The target was a xylose isomerase-like TIM barrel domain-containing protein, and the binder a 125-residue nanobody. The site comprised a β-strand, the helix beside it and neighbouring loops. Nothing was measured: all structures and binding effects were computed.

Target: MDPAQFRKLCEERGISIPSTGTGFEELEKDPQAVADRAKALGAKYVMCAWIPHKKGEFNKENADRAIAAFNKGGKVLREKWDNLQISCAWPHGDETLLDYMIRNTDPNYVALQMDVMWTHFGGGNPVGLLQQYGKRWVSLHLKDFRKGAPRDMTGLTGPENDVPLGQGELDIPGILRESNKLGIKHMFIEDESDLELENLPKSIAYLRSLKY

Starting nanobody: DVQLVESGGGLVQPGGSLRLSCAASGRTSSIIAIGWFRQAPGKAREFVVAIIGRDFTLDAVSLEGRFTISRDNAKNTVYLQINSLRPEDTAVYYCASSTSSKISLDNLEAWFQYWGQGTLVTVSS

Numbering was sequential along each chain, without an antibody scheme. At the start, the binder's CDR3 residues S101, I103 and L105 paired through their backbone with target D191, I189 and M187. CDR1 and CDR2 lay against the target helix, where binder D59 formed a salt bridge with R208. Each step was compared with the template, the best design so far.

In step 1, F56Y, S100R and A110F left predicted engagement of the target about unchanged. In CDR2, Y56 gained a hydrogen bond to target R208 but lost I204. In CDR3, R100 grazed target L200 and F110 reached I15, S16 and I17. These added contacts brought no clear benefit, and the template stayed.

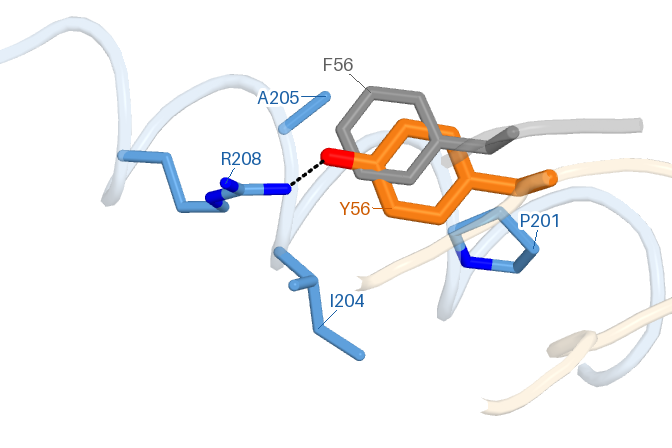
F56Y beside target P201, I204, A205 and R208, with the old side chain gray, the new one orange and target residues blue. Each close-up shows one of several predicted models, with close polar atoms joined by dashes; the text follows the consensus of the predictions, so the two can differ.

With I52F and D106L, step 2 was predicted to bind far worse than the template. No reliable pose emerged. I52 had rested on target P201 and I204, where a ring may have been too bulky, and leucine could not replace the hydrogen bond from D106 to target H186.

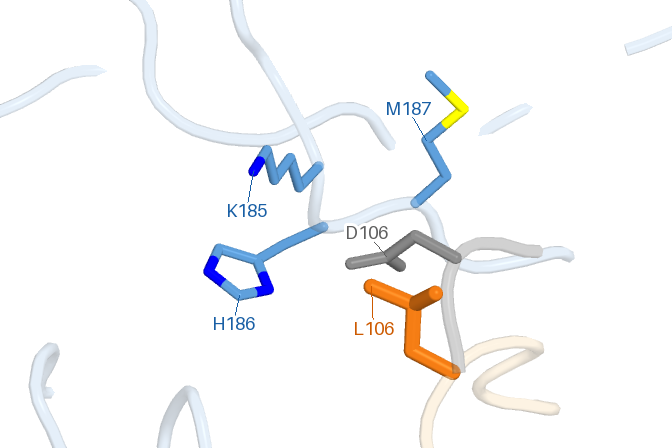
D106L beside target K185, H186 and M187.

Upon I52V and F56Y in step 3, the complex was predicted to form more readily. The smaller V52 still touched target P201 and I204, while Y56 kept P201, I204 and A205. Binder N107 now packed against target S16. Valine may have left the neighbouring ring more room, though neither mutation was tested alone. This became the template.

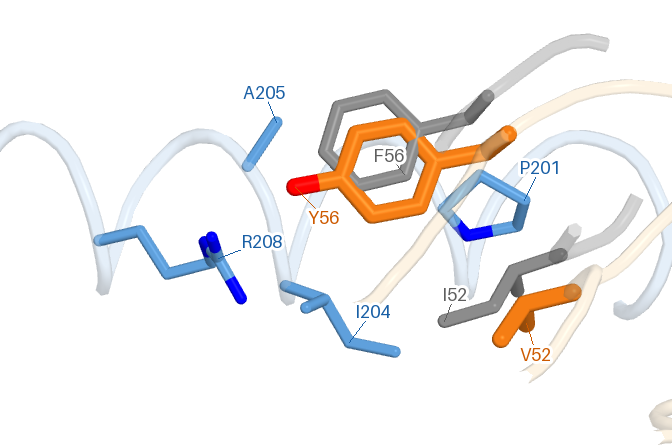
F56Y and I52V beside target P201, I204, A205 and R208.

Step 4 examined L58F and S104K, which diminished predicted binding. F58 added target I204 to its R208 contact, and K104 stayed on F188. However, binder D59 lost its salt bridge and N107 its packing on S16. The larger ring may have disturbed R208. The template stayed.

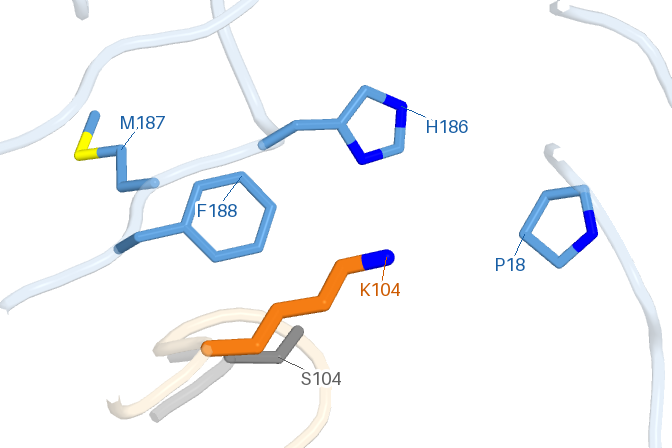
S104K beside target P18, H186, M187 and F188.

The binder with V52M and S104F, in step 5, was a predicted hit comparable to the template. M52 additionally reached target L200, and F104 lay on F188 as serine had. Binder Y56 lost target I204 and N107 lost S16, perhaps offsetting the gain. Neither mutation was kept.

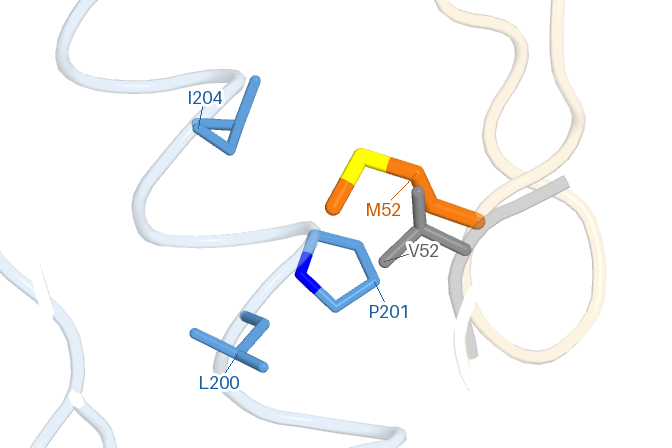
V52M beside target L200, P201 and I204.

In step 6, Y56I, I103F and N107P caused a large loss in predicted engagement. The model could not place the binder with confidence. The mutations removed a ring from the target helix, put a bulkier group against target I189 and I204, and constrained the backbone near S16. Any of these could have been responsible.

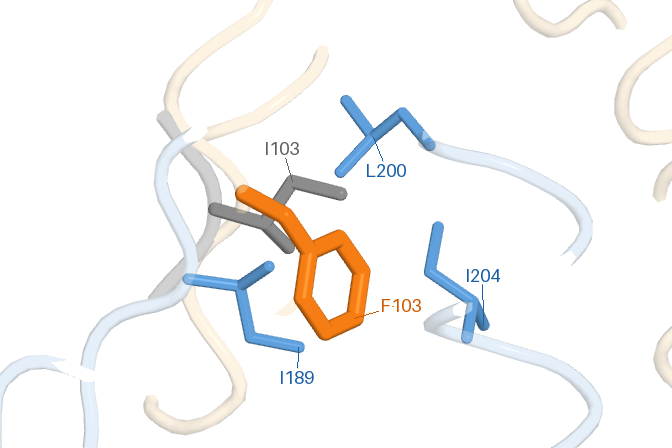
I103F beside target I189, L200 and I204.

With I103P and N107S in step 7, the template remained by far the better predicted binder. Again there was no dependable pose. Proline lacks an amide hydrogen, so it probably disrupted backbone pairing with target I189. The effect of shortening N107, next to target S16, could not be separated.

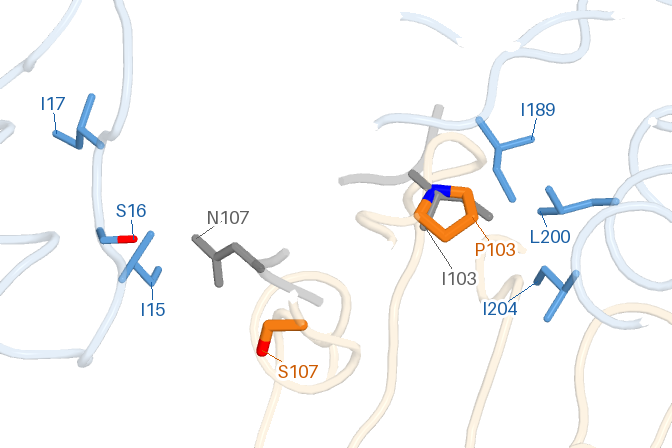
I103P and N107S beside target I15, S16, I17, I189, L200 and I204.

Upon K102L and I103M in step 8, the modelled complex formed more readily. L102 kept target F188 and E190 and added H141. M103 preserved the pairing with I189 and the I204 contact while reaching L200, which binder V52 and W111 now also touched. Closer nonpolar packing plausibly outweighed N107 losing its packing on S16. Both mutations entered the template.

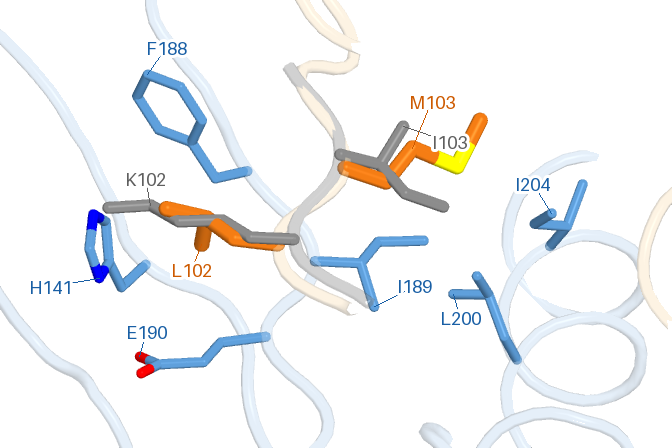
I103M and K102L beside target H141, F188, I189, E190, L200 and I204.

Step 9 examined Y56V and S101M, and predicted binding fell sharply. No trustworthy pose was found. In this template, Y56 covered target P201, I204 and A205 and hydrogen-bonded to R208, a reach valine lacks. Methionine may also have crowded target D191 and E196, where S101 had fitted. Both were dropped.

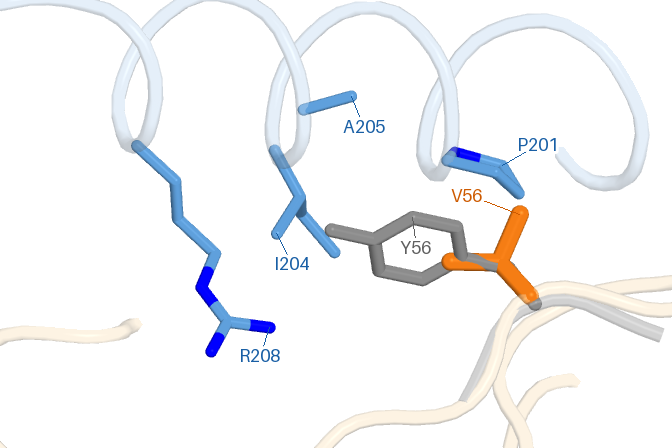
Y56V, laid onto the earlier design's pose, beside target P201, I204, A205 and R208.

In step 10, the binder with I32V and T57N was expected to match the template. In CDR1, V32 kept target L197 and added E196, while N57, like threonine, only brushed R208. The D59 salt bridge and the packing of S101 on target D191 and E196 disappeared without evident net cost. The template stayed.

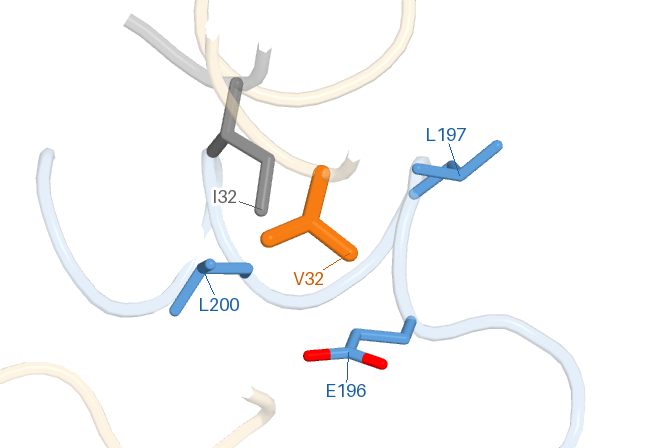
I32V beside target E196, L197 and L200.

In step 11, A110G and Y114R made essentially no difference to predicted engagement. Neither CDR3 position held a steady target contact before or after, which probably explained the tolerance. Neither mutation was kept.

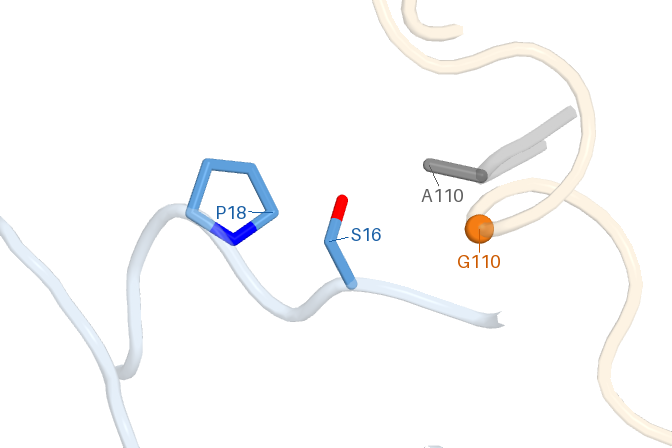
A110G beside target S16 and P18.

With V52I, L102S and M103I in step 12, the template was predicted to bind much better than the variant. S102 lost target H141 and only skimmed F188, I189 and E190. Binder positions 52, 103 and 111 all lost L200, and D106 lost a hydrogen bond to the M187 backbone. Pairing with I189 survived, suggesting that it needed side-chain packing alongside it.

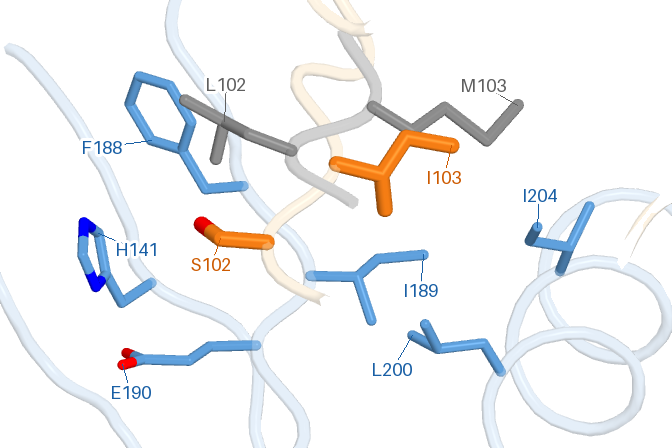
M103I and L102S beside target H141, F188, I189, E190, L200 and I204.

Upon L58R, M103L and L105E in step 13, the complex was predicted to form far less readily. Its pose was uncertain. Glutamate would put a charge where L105 had nestled among target M187, I189 and L207, and R58 could repel target R208. The milder M103L could not be judged separately.

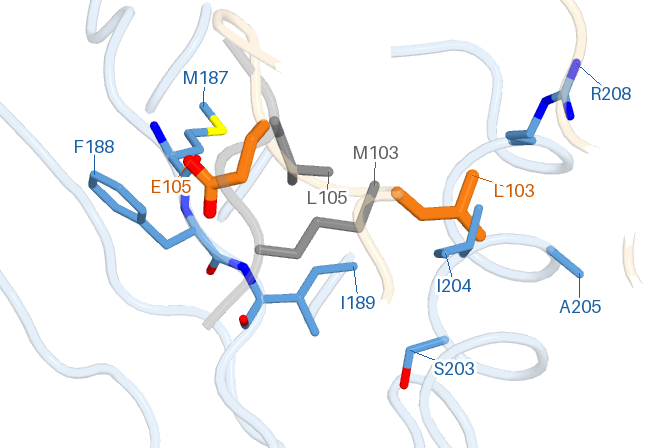
M103L and L105E, laid onto the earlier design's pose, beside target M187, F188, I189, I204 and R208.

Step 14 examined two reversions, Y56F and M103I, which weakened predicted binding. Without the hydroxyl, F56 lost the hydrogen bond to target R208. I103 kept its backbone pairing but no longer packed on I189 or L200. Binder V52 also lost L200 and D106 its bond to M187, losses that a new bond from N107 to target S16 apparently did not offset. The template stayed.

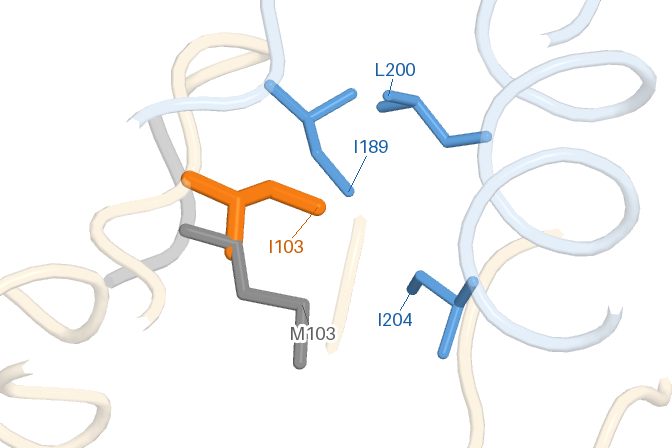
M103I beside target I189, L200 and I204.

In step 15, the binder with R54Y, S101A and E109G was a stronger predicted hit than the template. Y54 packed on target L197, which arginine had hardly reached. A101 gave up serine's extra hydrogen bond to D191 but kept the backbone pairing and the packing on D191 and E196. G109 grazed target I15, framework R45 gained R13 and I15, and N107 hydrogen-bonded to S16. Covering more nonpolar surface may have helped, but no mutation was isolated. All three were kept.

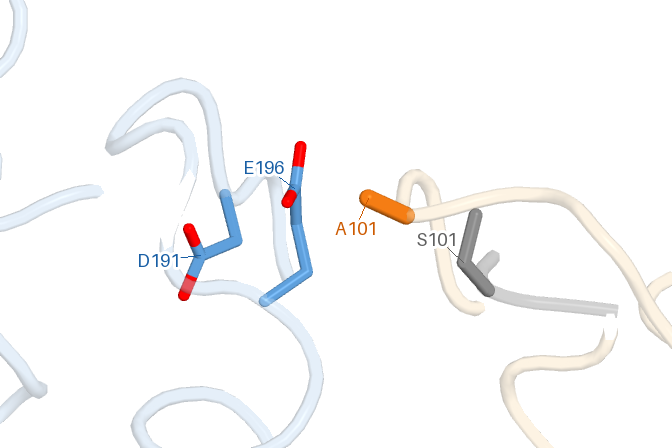
S101A beside target D191 and E196.

This was the best design overall, carrying I52V, R54Y, F56Y, S101A, K102L, I103M and E109G. Its interface was modelled confidently, and its predicted binding was far better than at the start.

Final nanobody: DVQLVESGGGLVQPGGSLRLSCAASGRTSSIIAIGWFRQAPGKAREFVVAIVGYDYTLDAVSLEGRFTISRDNAKNTVYLQINSLRPEDTAVYYCASSTSALMSLDNLGAWFQYWGQGTLVTVSS

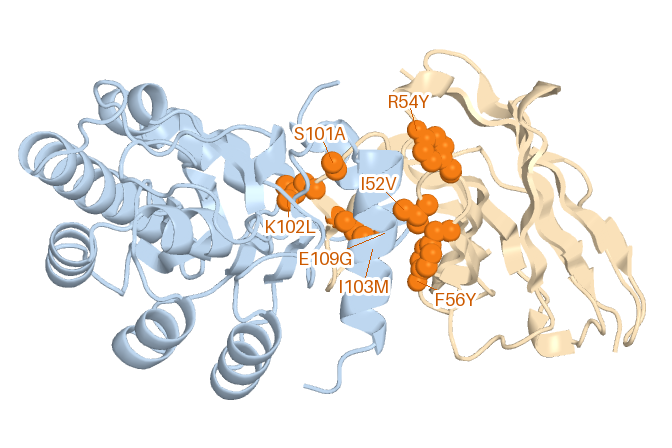
The final complex, with the target pale blue, the binder pale orange and side chains differing from the start as orange spheres.

The predictions favored CDR3 backbone pairing with target M187, I189 and D191, supported by a small residue at binder position 101, leucine at 102 against H141 and F188, flexible methionine at 103 against I189 and I204, and leucine at 105 toward L207. Along the target helix, they favored nonpolar cover from V52 and tyrosines at 54 and 56, the latter bonding to R208. Polar D106 and N107 suited target H186 and S16, while positions 110 and 114 appeared permissive.

Although mutations were always tested in groups, the results argued against proline or an aromatic ring at 103, charge at 105, serine at 102, bulk at 101, losing the ring at 56, and pairing a ring at 52 with a nonpolar residue at 106.